# Fitting a minibinder to a TetR/AcrR family regulator

An arginine projects from a helix in this site, with a tryptophan nearby and a stretch of leucines and alanines alongside. The target is a TetR/AcrR family transcriptional regulator from Streptosporangiales, and its partner is a helical, 85-residue minibinder. Every structure and binding outcome here is computed, not measured.

Target sequence: MVENRARRDQLGDAAIEVLAGQGGRGLTHRAVDRAAGLPEGTAKNYFPTRDSLLQAAAERCVERYWSELRQAELHTVDQLLALLRQLIDRALTVNRPRVLAYIELHAEASRNPQVQRTLARLTRADLDLHLAAHQAAGLPATRESAAIVTLTINSALTYLLTQEPDVLASYGLDDLDHFLSRLISTTYPHHRR

Starting binder: MKKMTLKELNKKVEELVERFKKLKDEAALKALSKEIIELFKEFVKQNPGENVHNLKMILAYVKFATNRDFIFKEADEIFDSQEKS

This is the structural model for those sequences.
Amino acid sequence: MVENRARRDQLGDAAIEVLAGQGGRGLTHRAVDRAAGLPEGTAKNYFPTRDSLLQAAAERCVERYWSELRQAELHTVDQLLALLRQLIDRALTVNRPRVLAYIELHAEASRNPQVQRTLARLTRADLDLHLAAHQAAGLPATRESAAIVTLTINSALTYLLTQEPDVLASYGLDDLDHFLSRLISTTYPHHRR
Amino acid sequence: MKKMTLKELNKKVEELVERFKKLKDEAALKALSKEIIELFKEFVKQNPGENVHNLKMILAYVKFATNRDFIFKEADEIFDSQEKS
């Protein structure tokens, strides 16, 4: 049972590597087995369909950053800003393959209803987490305001991964502390002092 | 007499959620769900001044990871009671 969970996590991580490096077209059970360094047939035994493999990859993409988010003890807006900055920094470094894979999964969802349903479940949970985080920081958050902040940060992450420095600077993404501070203050213009 | 910290609660919840994912017996799943709910109740009793929104982040994870929102409705009521007081 413990070995089964570790093997599923290993395969999910391998699927992330395949998605990040080869896109959705590269994702096959064989490619995942090779990326994991496991015998042929292993991925299919754990994830019988391509859709189940995509689902496993999608859940793995968010798992680490969600853990970081919910382990934070938030009490102030400054703590929230520091946390969001840390999450972005990690998304651009240790979690970069997970962000790249998640972008590929969104492209897949446009033509794959099963992936779309998986992403919807993840997105709802992600919004619940961010809403609670804004509230913990003392902000008068609603689902709408939390969604605006979250969508903006996700869009900024895509740009940070894909745009040249001049474009990033013109969007204010060359100073992430300032960007995040302005995003929060614009969304919550009367937030608690 | 050391109170459970939020980090310790998070770790215990993660352990119970991982056990939850391995079980198939519905009676065992219900028993484990109640164990998770009791952990939240005990934390609130030990930490009456805790910012309940930090607990809601852990609960959001539990609901997602177990895919059992309905069972964890009782935990929402604990937080609602704290906010009203």
């Amino acid at each position: 049972m413990v070995e089964n969970r570790a093997r599923r996590d290993q395969l999910g991580d391998a699927a992330i590597e395949v998605l990040a490096g080869q896109g959705g077209r590269g994702l096959t059970h064989r490619a995942v087995d090779r990326a994991a360094g496991l015998p042929e047939g292993t991925a299919k035994n754990y994830f019988p369909t391509r859709d189940s493999l995509l689902q496993a990859a999608a859940e793995r993409c968010v798992e680490r950053y969600w853990s970081e988010l919910r382990q934070a003890e938030l009490h102030t807006v400054d703590q929230l800003l520091a946390l969001l900055r840390q999450l972005i920094d990690r998304a651009l470094t240790v979690n970069r393959p997970r962000v790249l894979a998640y972008i590929e999964l969104h492209a897949e969802a446009s033509r794959n209803p099963q992936v779309q349903r998986t992403l919807a479940r993840l997105t709802r949970a992600d919004l619940d987490l961010h809403l609670a985080a804004h509230q913990a920081a003392g902000l008068p958050a609603t689902r709408e305001s939390a969604a605006i902040v979250t969508l903006t940060i996700n869009s900024a992450l895509t740009y940070l991964l894909t745009q040249e420095p001049d474009v990033l600077a013109s969007y204010g993404l060359d100073d992430l502390d300032h960007f995040l501070s302005r995003l929060i203050s614009t969304t919550y213009p009367h937030h608690r002092r | 007499m050391k109170k459970m910290t939020l980090k310790e609660l998070n770790k215990k919840v993660e352990e119970l959620v991982e056990r939850f994912k391995k079980l198939k017996d519905e009676a065992a799943l219900k028993a484990l769900s109640k164990e998770i709910i009791e952990l939240f109740k005990e934390f609130v009793k030990q930490n009456p001044g805790e910012n309940v929104h930090n607990l809601k982040m852990i609960l959001a994870y539990v609901k997602f990871a177990t895919n059992r929102d309905f069972i964890f409705k009782e935990a929402d009521e604990i937080f609602d009671s704290q906010e009203k007081s």

In the starting model, the binder surrounds that arginine, Arg70, with Asn10 and Glu14 from helix 1 and Met57 and Tyr61 from helix 3. All mutations are in the binder. Each mutant is built on, and compared with, the best design so far, called the reference.

## 1. Glu14→Lys

Glu14 lies against target Arg70 in a salt bridge. With lysine here, predicted affinity falls sharply. No reliable binding pose emerges, plausibly because attraction to the arginine becomes repulsion.

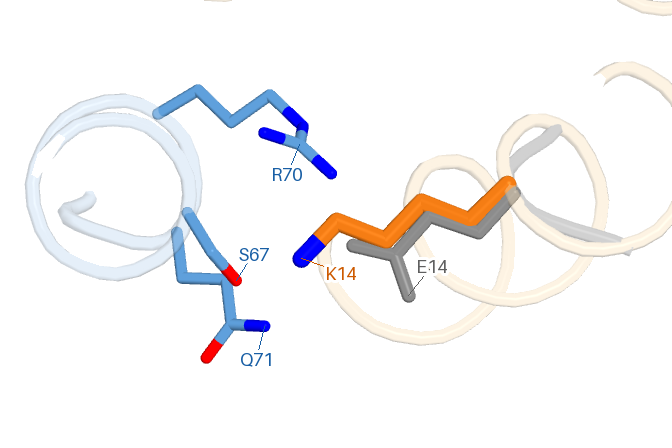
Glu14→Lys laid onto the reference pose, with the old side chain gray, the new one orange, and target Ser67, Arg70 and Gln71 blue. Each close-up shows one of several predicted models, with close polar atoms joined by dashes; the discussion ignores those that don't recur across predictions.

## 2. Asn54→His + Met57→Leu + Tyr61→Trp

On helix 3, Asn54 hydrogen-bonds to the target's Leu74 backbone, Met57 rests against Arg70, Leu129, Ala132 and Ala133, and Tyr61 leans on Arg70. This mutant's modelled grip is about as tight as before, so the reference stands.

Histidine keeps the hydrogen bond, leucine fills the same largely nonpolar patch, and tryptophan stays on Arg70. Preserving those roles may explain the tie, although binder Leu6 and Ala60 lose contacts.

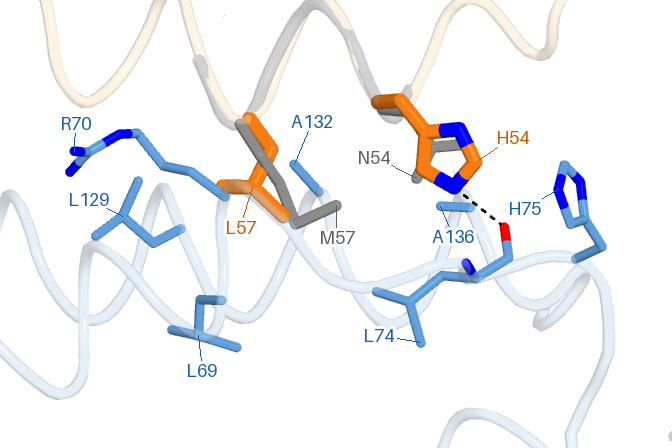
Met57→Leu and Asn54→His near target Leu69, Arg70, Leu74, His75 and Leu129.

## 3. His53→Asn

His53, on helix 3, touches target Gln135 and Ala136 and hydrogen-bonds to the glutamine. Computed binding comes out about equal to the reference, and histidine stays. Asparagine keeps the packing without the hydrogen bond, suggesting that this bond contributes little.

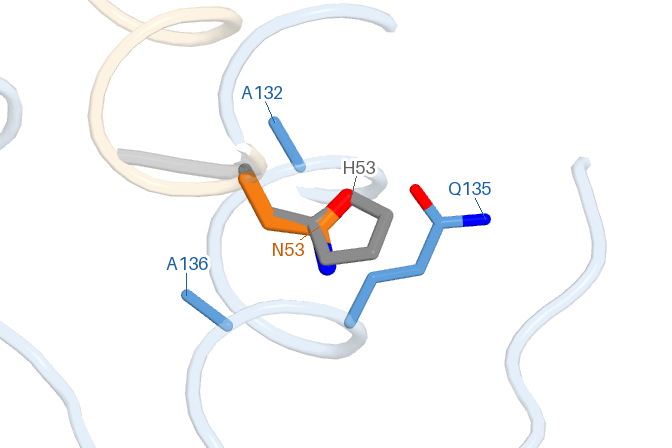
His53→Asn beside target Ala132, Gln135 and Ala136.

## 4. Glu14→Phe + Lys56→Glu + Met57→Lys

Glu14 pairs with target Arg70, Lys56 on helix 3 grazes target Ala132, and Met57 covers the nonpolar patch. With these mutations, affinity is expected to drop steeply. The model cannot place the binder with confidence. Losing the salt bridge and burying a lysine could both contribute.

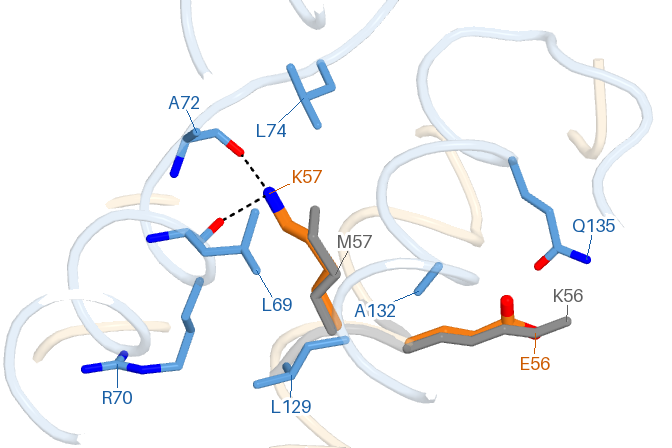
Met57→Lys and Lys56→Glu near target Arg70, Leu129, Ala132 and Gln135.

## 5. Leu6→Glu + Glu14→Phe + Asn54→Val

Leu6, on helix 1, touches target Glu73, while Glu14 and Asn54 hold the target's Arg70 and Leu74 backbone. The prediction is a much looser binder, with no dependable pose. Phenylalanine and valine cannot make the polar bonds they replace, and the new glutamate may repel Glu73, but these effects cannot be separated.

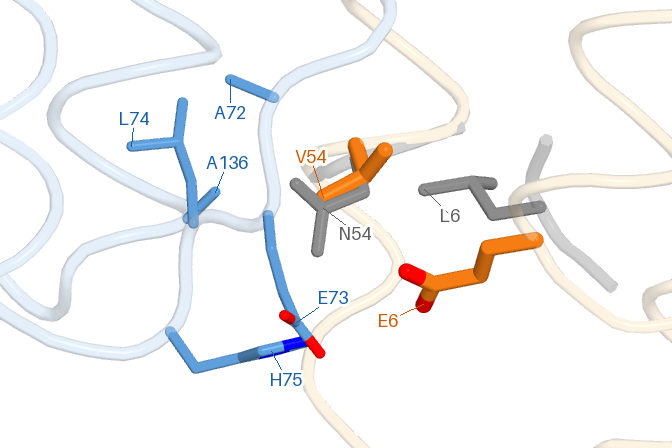
Asn54→Val and Leu6→Glu beside target Glu73, Leu74 and His75.

## 6. Leu6→Phe

Leu6, resting on Glu73 in a target loop, now changes alone. With phenylalanine, predicted affinity rises, and this mutant becomes the reference. The ring touches both Glu73 and Gln71 of the target, and binder Asn10 also gains contact with Gln71. A broader side chain probably covers this end of the target helix better.

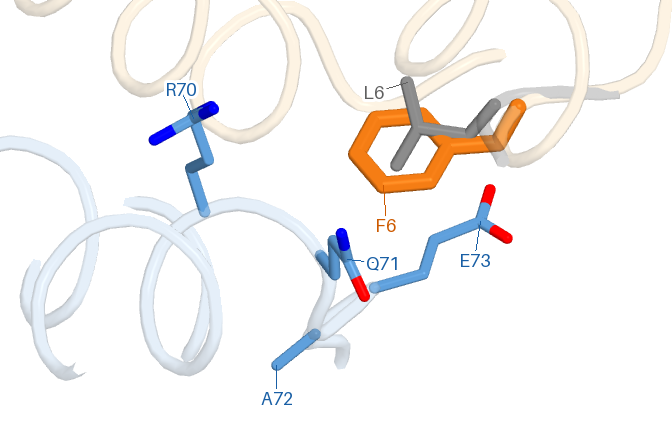
Leu6→Phe against target Arg70, Gln71, Ala72 and Glu73.

## 7. Asn54→Gln + Phe64→Gln

Asn54 bonds to the target loop, while Phe64, on helix 3, nestles among target Glu59, Trp66, Arg121, Leu122 and Ala125. The mutant's computed grip is far looser, and its placement is uncertain. Glutamine may be too long at position 54, too polar to replace the ring at 64, or both.

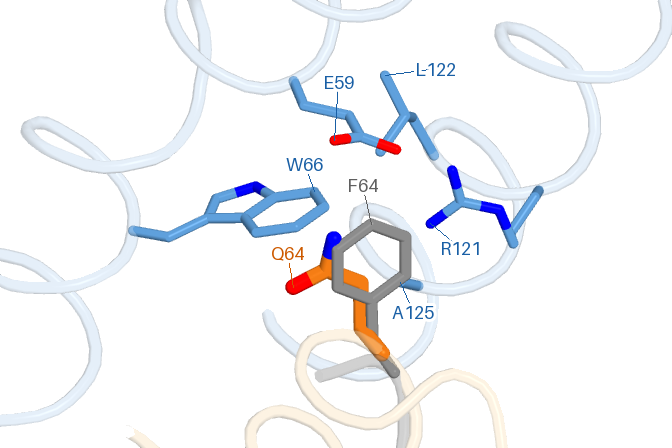
Phe64→Gln among target Glu59, Trp66, Arg121, Leu122 and Ala125.

## 8. Asn51→Asp

Asn51, in the loop before helix 3, hydrogen-bonds to the backbone of target Ala136. With aspartate, modelled binding comes out much weaker. The new residue only brushes target Gln135 and Ala136, although binder Met57 gains contact with target Leu129. Aspartate has nearly the same shape but no side-chain hydrogen to donate, so the amide likely serves as a donor to a backbone carbonyl.

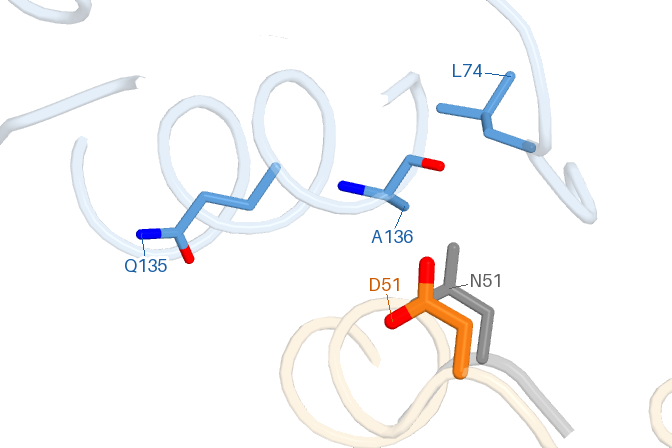
Asn51→Asp near target Leu74, Gln135 and Ala136.

## 9. Phe6→Met + Glu14→Tyr + Phe64→Arg

Phe6 covers target Gln71 and Glu73, Glu14 pairs with Arg70, and Phe64 fills the pocket beside target Trp66. Affinity is expected to decrease greatly. No convincing complex forms in the model. The missing salt bridge and a charge placed beside target Arg121 are both plausible causes.

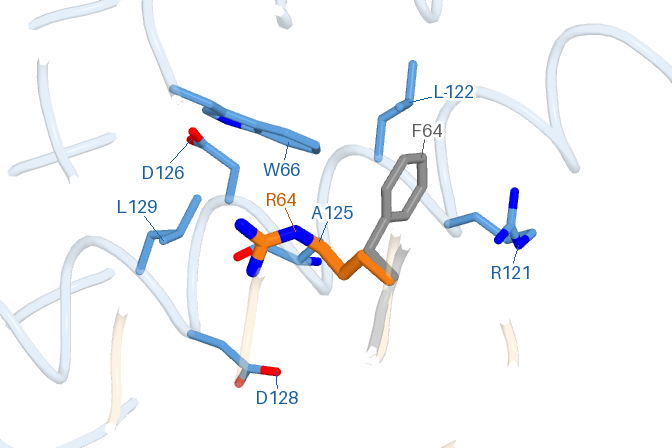
Phe64→Arg laid onto the reference pose near target Trp66, Arg121, Leu122 and Ala125.

## 10. Tyr61→Phe

Tyr61 lies against target Arg70, and this mutation removes only its hydroxyl. The binder is predicted to be looser than the reference. The ring still touches Arg70, so the contacts do not explain the loss.

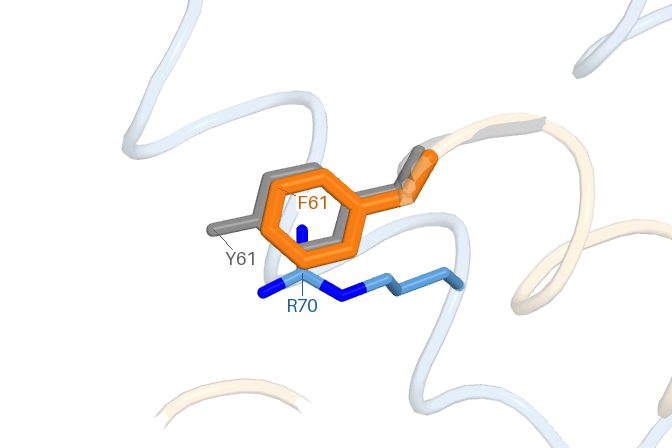
Tyr61→Phe beside target Arg70.

## 11. Asn54→Met

Asn54 touches target Glu73 and Leu74 and bonds to the latter's backbone. With methionine, computed affinity falls a long way. The side chain meets target Ala136 instead, and binder Phe6 and Glu14 lose their packing against Glu73 and Arg70, respectively. Since histidine keeps the backbone bond in the tolerated second mutant, that bond probably helps seat the binder.

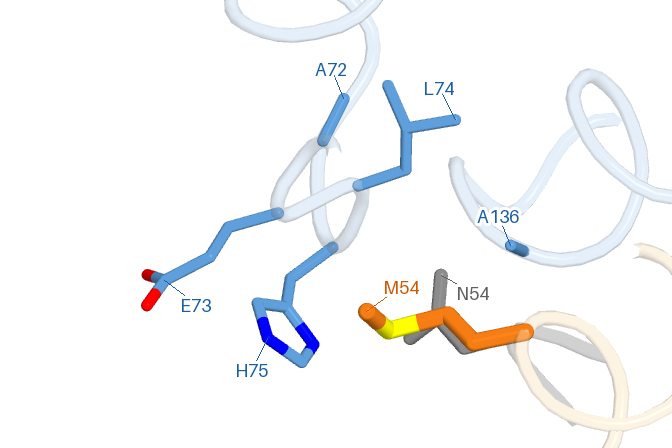
Asn54→Met near target Glu73, Leu74, His75 and Ala136.

## 12. Phe6→Leu + Glu14→Ser + Met57→Glu

Phe6 sits on target Gln71 and Glu73, while Glu14 and Met57 flank Arg70. This mutant's predicted grip is far looser, with no trustworthy pose. Serine cannot supply a salt bridge, and glutamate would presumably be costly to bury in the nonpolar patch, though neither change is tested alone.

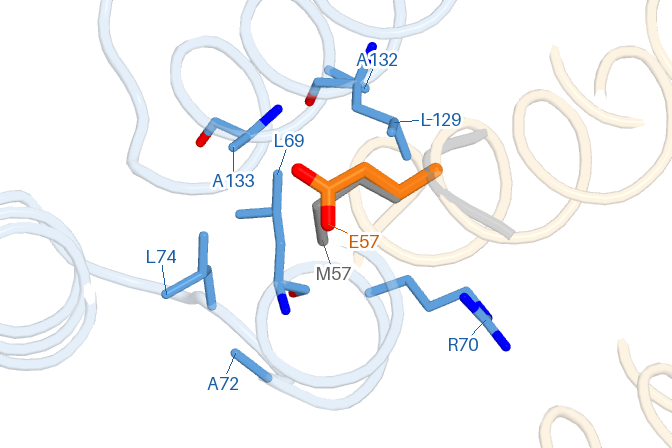
Met57→Glu laid onto the reference pose near target Arg70, Leu129, Ala132 and Ala133.

## 13. Glu14→Leu + Met57→Arg + Ala60→Lys

The same two neighbours of Arg70 change along with Ala60, which faces target Asp128 and Leu129 from helix 3. Computed binding comes out far weaker, and the binder's position is unresolved. Removing an acid while adding positive charge near Arg70 is a likely problem.

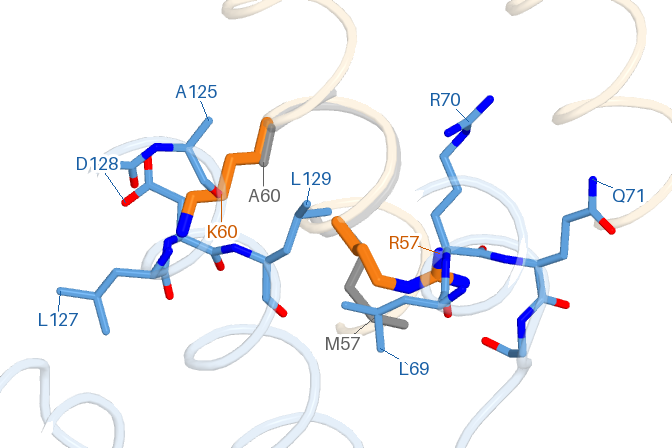
Met57→Arg and Ala60→Lys laid onto the reference pose near target Arg70, Asp128 and Leu129.

## 14. Tyr61→Arg

Tyr61, against target Arg70, trades its ring for a long, charged side chain. Affinity is expected to stay about where it is, and tyrosine is retained. The new arginine touches target Trp66 as well as Arg70, a reasonable fit because flat guanidinium groups can stack despite their charge. Gains elsewhere at target Val62, Leu74 and Leu129 may offset losses at Gln71 and Arg5.

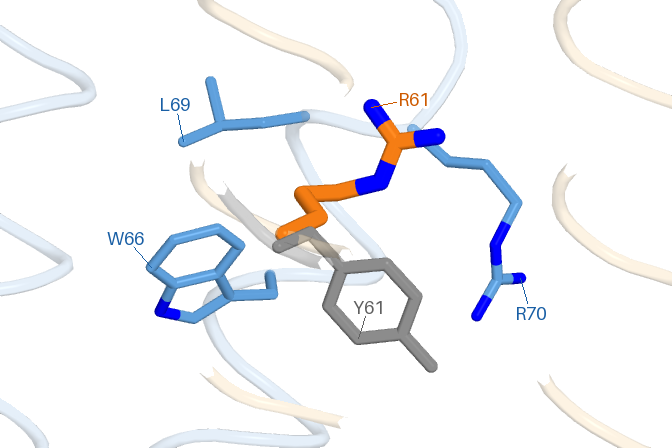
Tyr61→Arg beside target Trp66, Leu69 and Arg70.

## 15. Tyr61→Gln

The same ring on target Arg70 now gives way to a smaller amide. The model points to a looser binder. Glutamine keeps the contact and even hydrogen-bonds to Arg70, while binder Ala60 loses target Asp128. Perhaps this position needs both a broad, flat group and a polar one, which tyrosine, tryptophan and arginine all offer.

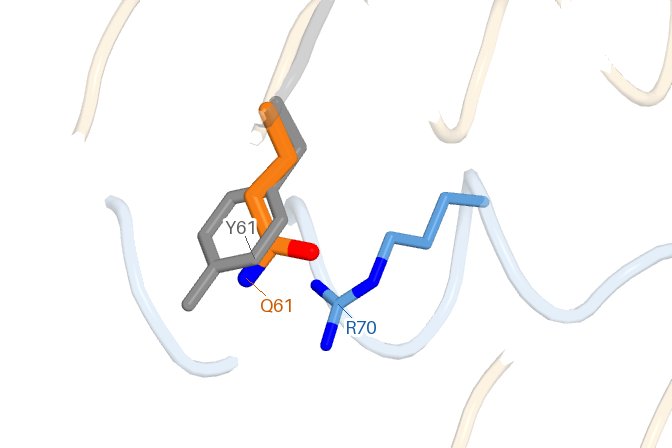
Tyr61→Gln beside target Arg70.

## 16. Glu18→Tyr + Ala60→Ile

Glu18, on helix 1, forms a salt bridge with target Arg5, and Ala60 touches target Asp128 and Leu129. With both mutations, predicted affinity rises, and they join Phe6 in the reference.

Tyrosine lies against Arg5 in place of the salt bridge, isoleucine keeps alanine's partners, and binder Met57 regains Leu129. The larger side chains probably bury more surface, but the gain cannot be assigned to either one.

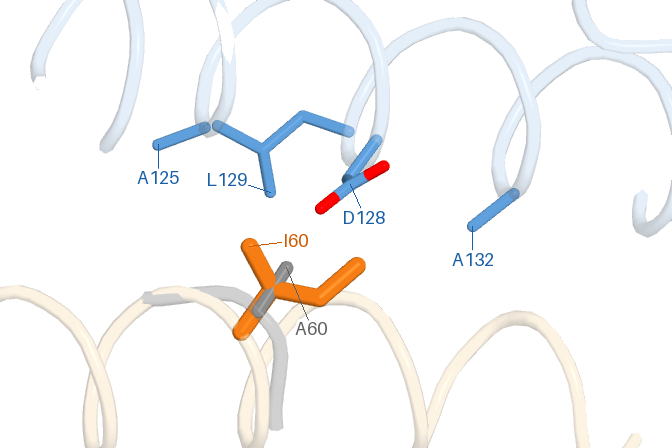
Ala60→Ile against target Ala125, Asp128, Leu129 and Ala132.

## 17. Lys22→Glu + Glu50→Ala + Ala65→Lys

Lys22 on helix 1 grazes target Val2, loop residue Glu50 sits near the like-charged target Glu73, and Ala65 on helix 3 has no consistent partner. The mutant's modelled grip is tighter, and all three mutations are kept.

Glu22 touches target Met1, Ala50 makes no lasting contact, and Lys65 forms a salt bridge with target Glu63, despite lying near Arg5. Binder Asn10 and Asn51 gain hydrogen bonds to target Arg70 and the Leu74 backbone, respectively. Better overall charge matching is a plausible explanation, with the individual shares unknown.

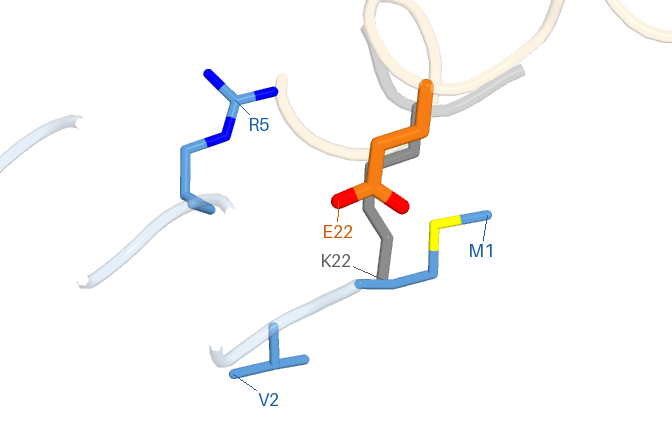
Lys22→Glu near target Met1, Val2 and Arg5.

## The final design and what this target wants

The best design carries Leu6→Phe + Glu18→Tyr + Lys22→Glu + Glu50→Ala + Ala60→Ile + Ala65→Lys. It is predicted to bind far better than the start, with a confidently modelled interface.

Final binder: MKKMTFKELNKKVEELVYRFKELKDEAALKALSKEIIELFKEFVKQNPGANVHNLKMILIYVKFKTNRDFIFKEADEIFDSQEKS

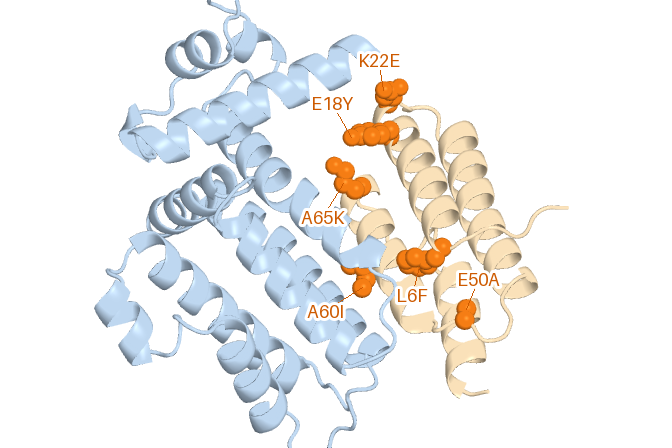
The final complex, with the target pale blue, the binder pale orange, and side chains that differ from the start as orange spheres.

The predictions favor a binder that surrounds target Arg70 with an acid at position 14, a hydrogen-bonding Asn10 (never varied here), and a large, flat, partly polar side chain at 61. They also favor hydrogen-bond donors at 51 and 54 that reach the target backbone at Ala136 and Leu74. A nonpolar residue at 57 and an aromatic ring at 64 appear to suit the target's hydrophobic surfaces, though that evidence comes from combined mutations.

Around this core, the models prefer phenylalanine to leucine at 6, and favor Tyr18 with Ile60 and the set of Glu22, Ala50 and Lys65. They argue against lysine at 14, aspartate at 51, methionine at 54, and phenylalanine or glutamine at 61. Less directly, they also argue against a charge at 57 or a polar replacement for the ring at 64.